Interviewer: How does a small helical binder grip a surface where greasy and aromatic side chains lie among polar and charged ones? That is the problem posed by RamA, a DNA-binding transcriptional regulator from Pantoea.

The target sequence: MHIILRFDMNILHQQVVKELIVWIEGHVTRHISVDDIAKISGYSKWHLQRIFREETGMSIAEFVRKRKIQRAANILRTGDESILSVALNFGFENQQSFTRVFSACYGIPPARWRSLHRKP

The starting minibinder, 66 residues long: HRPLTPDEQEVSEFLKNFDALMKSPAGDEPMNRTRVKRVLTPLLPRMEQTGMDEDLIEMVRRILAM

Computed backbone of the complex, before any changes:
């Protein structure tokens, strides 16, 4: 039996992306700078984006946006905060901007989505 | 004394950034010491098994022992 003893760089890349995802999940209510992430990770911005896309299928910015919307949707479903308040808490400049991104992710506007998914 | 392979050079650059992380301001860094240790823990046995550069292996061992 012959074992191939070759270091697989995918191990490093997978672990780096895994830790970045955990960090992103803990910071979705804050501004997340890809430049700051790249600087601390030791990879260039371009190299980090390539690794991240290879491992996840999307850019860091796309992933952050998706996670922000998913967390906002949960708040809408479980609480009584206004759409505007939720939008501002997740760093959107205004409700129109939030509605556009939310609708792109969920297919319907946030107020309608809340009405359909809210539990009594 | 052999030159590092391209893969070993990438690992070397990653490890050099750990030293910079030790000097960075406290707080909300995405690759803090704990996260770097989690990244490196599964790497060490593979580095040893594949015969990576011994200076890189020793550097990883030191980091994990911190």
């Amino acid at each position: 039996m012959h074992i191939i003893l070759r270091f697989d760089m995918n191990i490093l890349h997978q672990q780096v992306v895994k830790e970045l995802i955990v960090w992103i999940e803990g910071h979705v209510t804050r501004h997340i700078s890809v430049d700051d992430i790249a600087k601390i990770s030791g990879y260039s911005k371009w190299h980090l984006q390539r690794i991240f896309r290879e491992e996840t299928g999307m850019s860091i910015a796309e992933f952050v946006r998706k996670r922000k919307i998913q967390r906002a949707a949960n708040i809408l479903r479980t609480g009584d905060e206004s759409i505007l308040s939720v939008a501002l808490n997740f760093g959107f400049e205004n409700q129109q901007s939030f509605t556009r991104v939310f609708s792109a992710c969920y297919g319907i506007p946030p107020a309608r989505w809340r009405s359909l998914h809210r539990k009594p | 004394h052999r030159p590092l392979t391209p893969d070993e050079q990438e690992v070397s650059e990653f490890l050099k950034n750990f030293d910079a992380l030790m000097k960075s301001p406290a707080g909300d860094e995405p690759m803090n010491r704990t996260r770097v240790k989690r990244v490196l823990t599964p790497l060490l046995p593979r580095m040893e098994q594949t015969g990576m550069d011994e200076d890189l292996i020793e550097m990883v061992r030191r980091i994990l022992a911190m």

Designer: The binder's first helix lies along target M9, L12 and Y43, while its second runs from W23 and E19 toward F7. All structures and binding outcomes here are computational estimates, with none measured. Each candidate is compared with the template, the best design so far.

Interviewer: What do the binder substitutions E10N and Q49M do?

Designer: Predicted binding is reduced. Binder E10 touches target M9, Y43 and H47 and hydrogen-bonds to H13 and Y43, whereas the shorter asparagine only grazes M9. M49 settles against target L5, but binder R38 loses its salt bridge to E19. Neither substitution can be blamed alone.

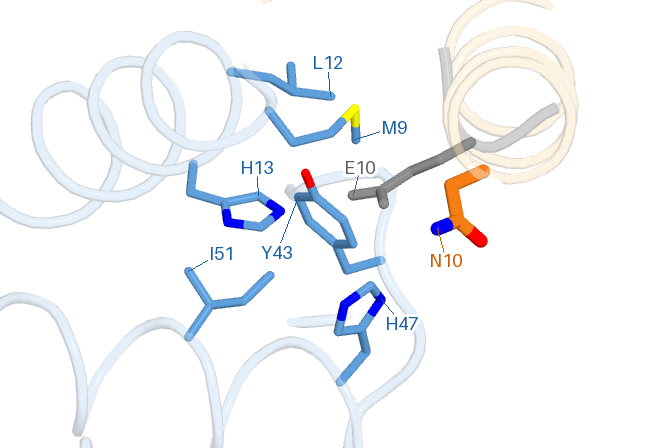
E10N near target M9, H13, Y43 and H47, with the old side chain gray, the new one orange and target residues blue. These views use one predicted model apiece and draw its polar contacts as dashes; a bond that most other predictions lack is treated as absent in the text.

Interviewer: What about R35D with V39S?

Designer: This is expected to be a much weaker binder, with no reliable placement on the target. In the template, R35 touches target W23 and forms a salt bridge with E19, while V39 meets Q15, V16 and E19. Aspartate may repel E19, and serine offers less nonpolar surface.

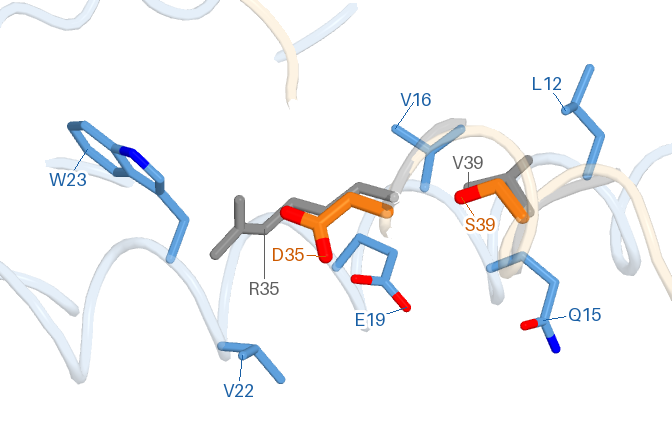
R35D and V39S laid onto the template's pose, near target V16, E19 and W23.

Interviewer: And E10M with R35K?

Designer: Predicted binding falls sharply, and the binder finds no dependable position. Methionine cannot reproduce E10's hydrogen bonds, and lysine keeps R35's charge but lacks its flat guanidinium group. Either could matter.

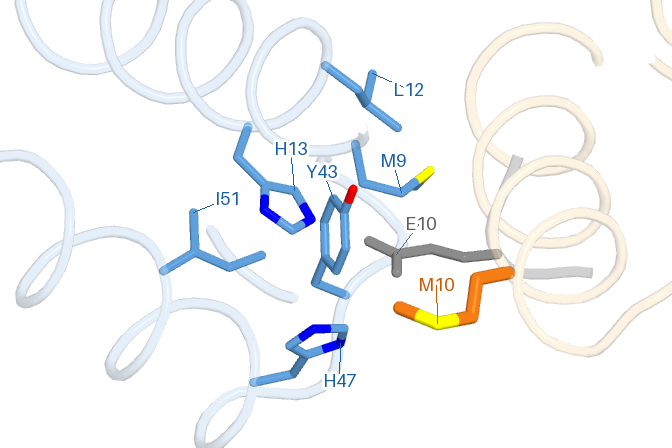
E10M laid onto the template's pose, near target H13, Y43 and H47.

Interviewer: How does L21M with V39H fare?

Designer: It is predicted to bind far more weakly, without a trustworthy arrangement. Binder L21 only brushes target I40, so I suspect position 39, where a larger polar ring replaces the compact valine beside target V16.

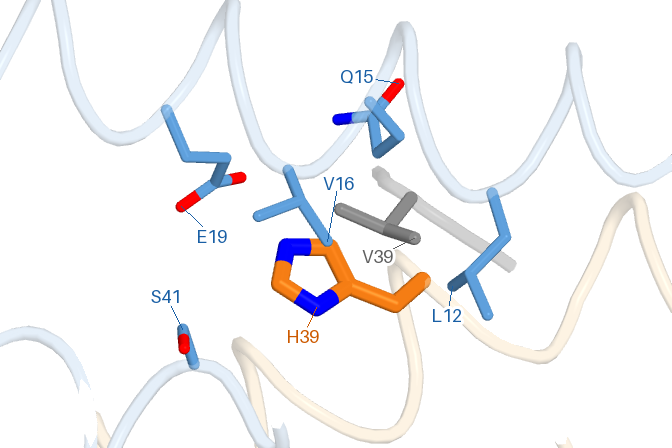
V39H near target Q15, V16 and E19.

Interviewer: What happens with F14W and E29K?

Designer: Predicted binding is essentially unchanged. Tryptophan keeps F14's contacts with target L12, V16 and Y43, adds G42 and hydrogen-bonds to the S41 backbone. K29 skims target W23, where E29 has no steady partner, and binder M31 gains contacts. These additions bring no clear benefit, so the template stays.

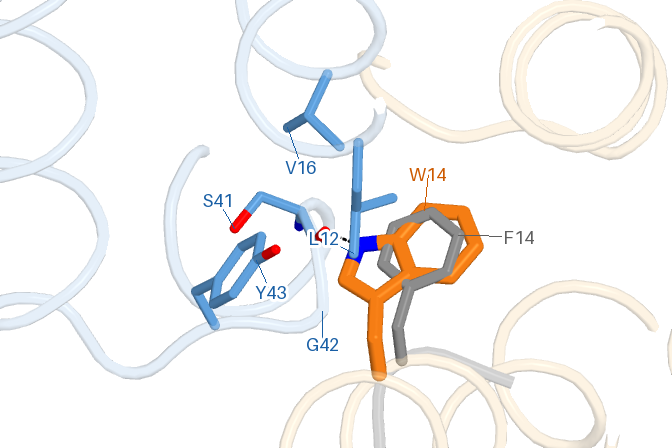
F14W among target L12, V16, S41, G42 and Y43.

Interviewer: Suppose F14W comes with D7Y instead?

Designer: That candidate is expected to be a weaker binder. Y7 keeps D7's contact with target M9 and adds a hydrogen bond to its backbone, while W14 reaches I51 and hydrogen-bonds to Y43. However, binder V11 loses M9, and binder L43 and M47 lose target F7. The two bulky rings together may shift the helices.

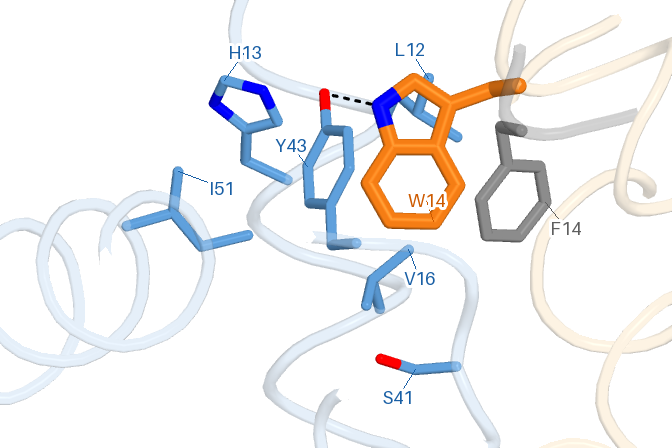
F14W near target L12, V16, Y43 and I51.

Interviewer: What of N17Y and V39F?

Designer: Predicted binding is greatly reduced, and the docking is too uncertain to read. Tyrosine may disrupt N17's hydrogen bond to the target's G42 backbone, and phenylalanine may be too large for the valine's place.

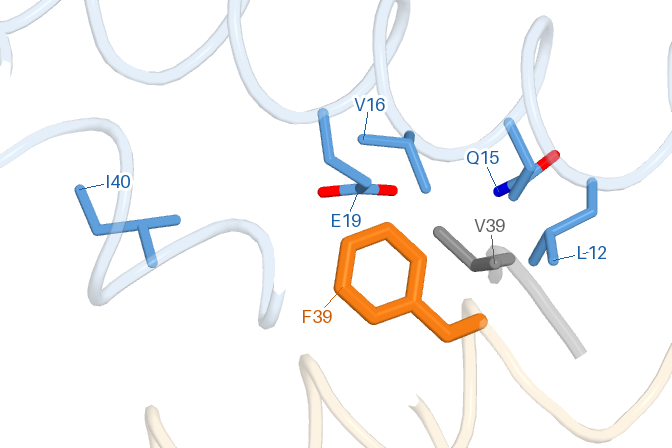
V39F near target Q15, V16 and E19.

Interviewer: How about V11I with F14L?

Designer: Predicted binding is improved, and this becomes the template. Binder I11 reaches target F7 as well as M9. L14 keeps L12 and Y43 and trades V16 for G42. Binder F18 now meets S41 and G42, and R38 makes a backbone hydrogen bond with Q15, although binder L43 loses target I11. The pair may seat the first helix better, but their contributions are not separable.

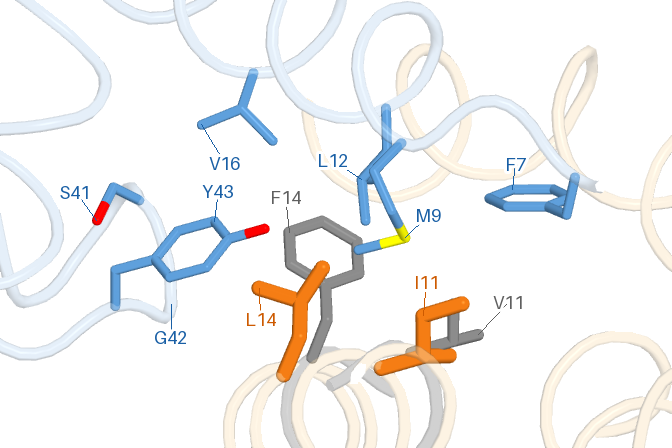
V11I and F14L near target F7, M9, L12, G42 and Y43.

Interviewer: With those in place, what do M31A and R35Y do?

Designer: They give what is expected to be a stronger binder, and both are carried forward. In the preceding template, R35 touches target E19 and I40. Tyrosine keeps both, adds L20 and S41, and hydrogen-bonds to the S41 backbone, suggesting that a ring tipped with a hydroxyl suits this mixed patch. A31, like the methionine, makes only light contact. Binder E29 and N32 gain hydrogen bonds to target H27 and W23 respectively, while R38's salt bridge to E19 and V39's contact with Q15 are lost.

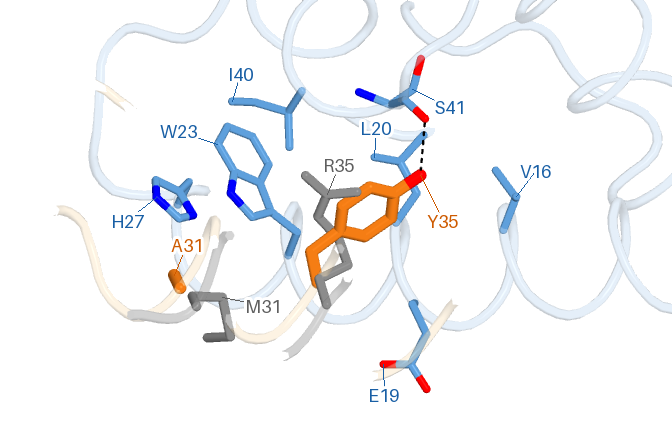
R35Y and M31A near target E19, L20, W23, H27, I40 and S41.

Interviewer: What is the effect of N32T and P42V?

Designer: There is little change in predicted binding, so the template stands. Threonine preserves the hydrogen bond to target W23, and valine rests against Q15 as proline does. R38's salt bridge returns, but binder F18 loses S41 and M47 loses F7.

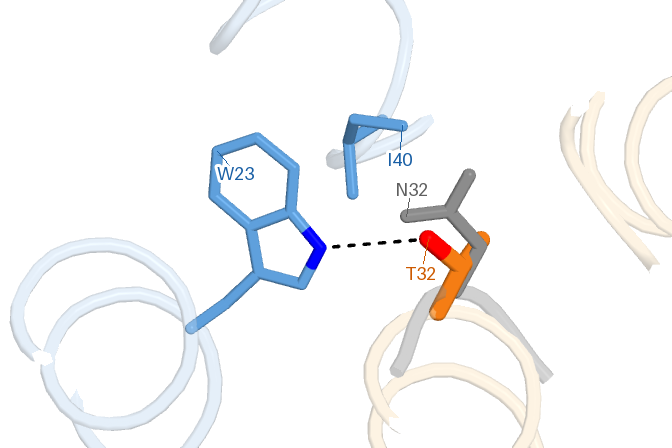
N32T near target W23 and I40.

Interviewer: And N17Q with A31M?

Designer: Predicted binding stays about level, and neither is kept. Glutamine touches target G42 without N17's hydrogen bond. Methionine lies against W23, G26 and H27, where alanine makes only glancing contact. Since restoring methionine is tolerated here, the earlier gain probably owes more to Y35.

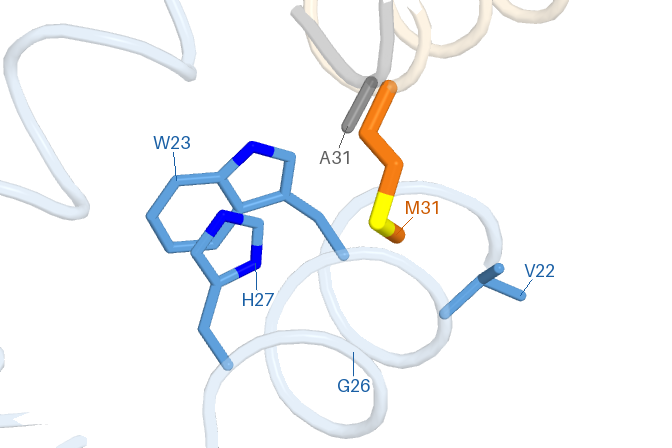
A31M near target W23, G26 and H27.

Interviewer: What about D7I and L43I?

Designer: Predicted binding is effectively unchanged, as is the template. I7 touches target M9 just as aspartate does, and I43 keeps leucine's partners, F7 and L12. Binder I11 loses M9, while N32 gains I40 and R38 regains its salt bridge.

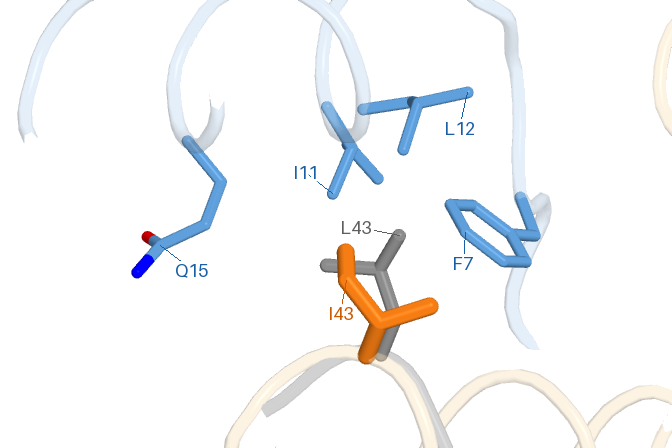
L43I near target F7, I11 and L12.

Interviewer: How do L21A and V39N turn out?

Designer: The candidate is expected to be a far weaker binder, with no credible bound structure. Alanine shortens a side chain that now rests on target I40, and asparagine puts a polar amide beside V16. Serine, histidine, phenylalanine and asparagine at position 39 all accompany large predicted losses. That suggests a need for both small size and nonpolar character, though each comes with another substitution.

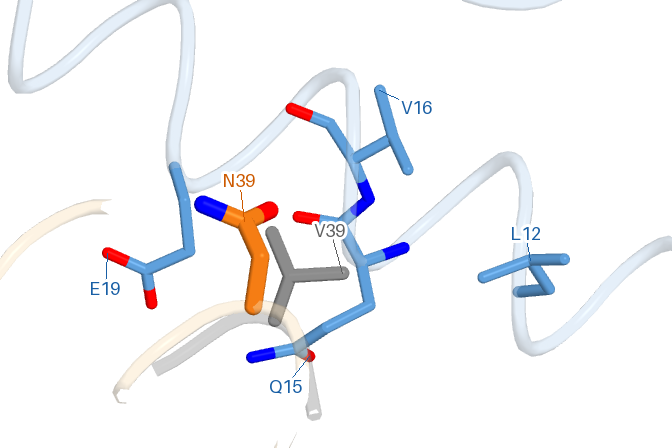
V39N laid onto the template's pose, near target V16 and E19.

Interviewer: What do you see for A31W with Y35I?

Designer: Predicted binding is reduced. W31 spreads over target V22, W23, G26 and H27. Isoleucine touches E19 and W23 but gives up tyrosine's contacts with L20, I40 and S41, including the hydrogen bond. Binder E29 also loses its bond to H27. The wider contact at 31 apparently cannot compensate.

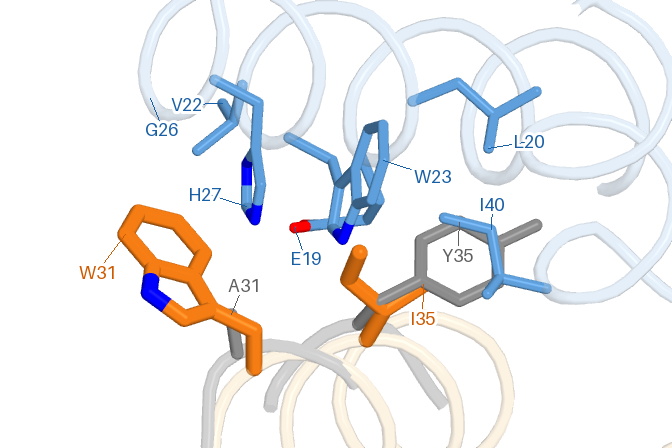
Y35I and A31W near target E19, L20, W23, H27 and I40.

Interviewer: And E10D with E13D?

Designer: Predicted binding is about the same, so nothing is adopted. Binder position 13 has no steady partner either way. D10 only grazes target M9, losing E10's hydrogen bonds to H13 and Y43, and the contacts do not explain why this costs so little. Those bonds seem dispensable in this template, which cautions against blaming their loss for the earlier E10 outcomes.

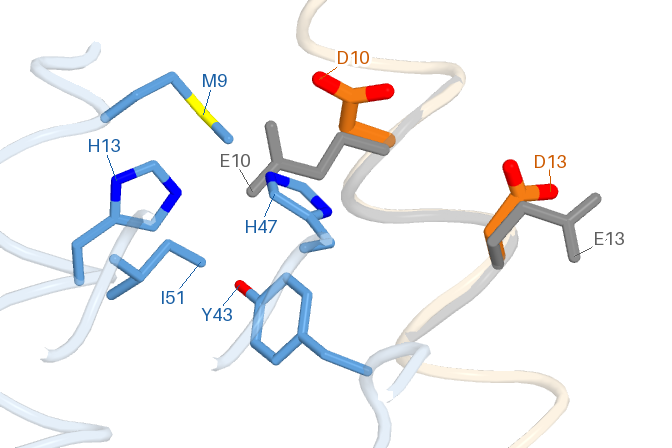
E10D and E13D, with target M9, H13, Y43 and H47.

Interviewer: What happens with E29F and Y35N?

Designer: A weaker binder is predicted. Phenylalanine loses E29's hydrogen bond to target H27 and finds no lasting contact. Asparagine only brushes E19, W23 and I40, probably lacking tyrosine's reach toward L20 and S41. Both candidates that replace Y35 also lose the H27 bond, so the two effects remain entangled.

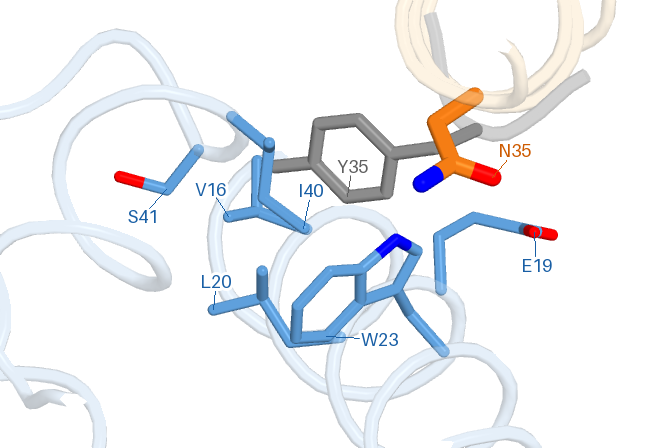
Y35N near target E19, L20, W23, I40 and S41.

Interviewer: Which design is best overall?

Designer: The one carrying V11I, F14L, M31A and R35Y. It has a confidently modelled interface and is expected to be a much stronger binder than the start.

Its sequence: HRPLTPDEQEISELLKNFDALMKSPAGDEPANRTYVKRVLTPLLPRMEQTGMDEDLIEMVRRILAM

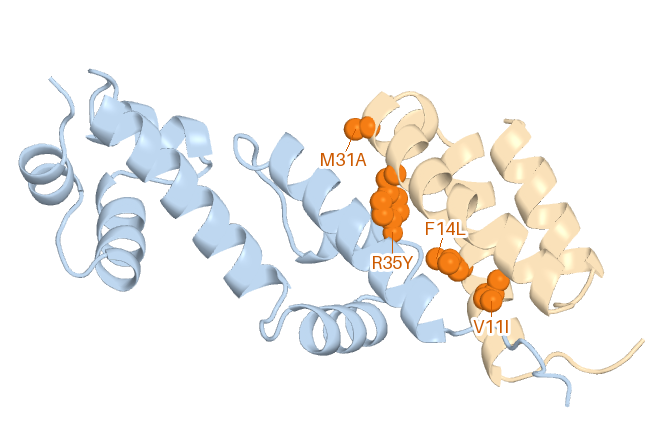
The final complex, with the target pale blue, the binder pale orange and side chains that differ from the start as orange spheres.

Interviewer: So what does this target want from a binder?

Designer: The predictions favor aliphatic side chains on the first helix, with binder I11 against target F7 and M9, and L14 against L12, G42 and Y43. On the second helix, they favor tyrosine at 35, reaching L20, I40 and the S41 backbone, and compact valine at 39 beside V16. Binder L43, R46, M47, T50 and M52 surround target F7, while E29 and N32 supply hydrogen bonds to H27 and W23.

Binder positions 31, 32 and 42 appear to allow some variation, and R38's salt bridge seems optional. With the caveat that every substitution comes in a pair, the predictions argue against polar or bulky residues at 39, shorter replacements for Y35, and large rings at 7 and 14 together.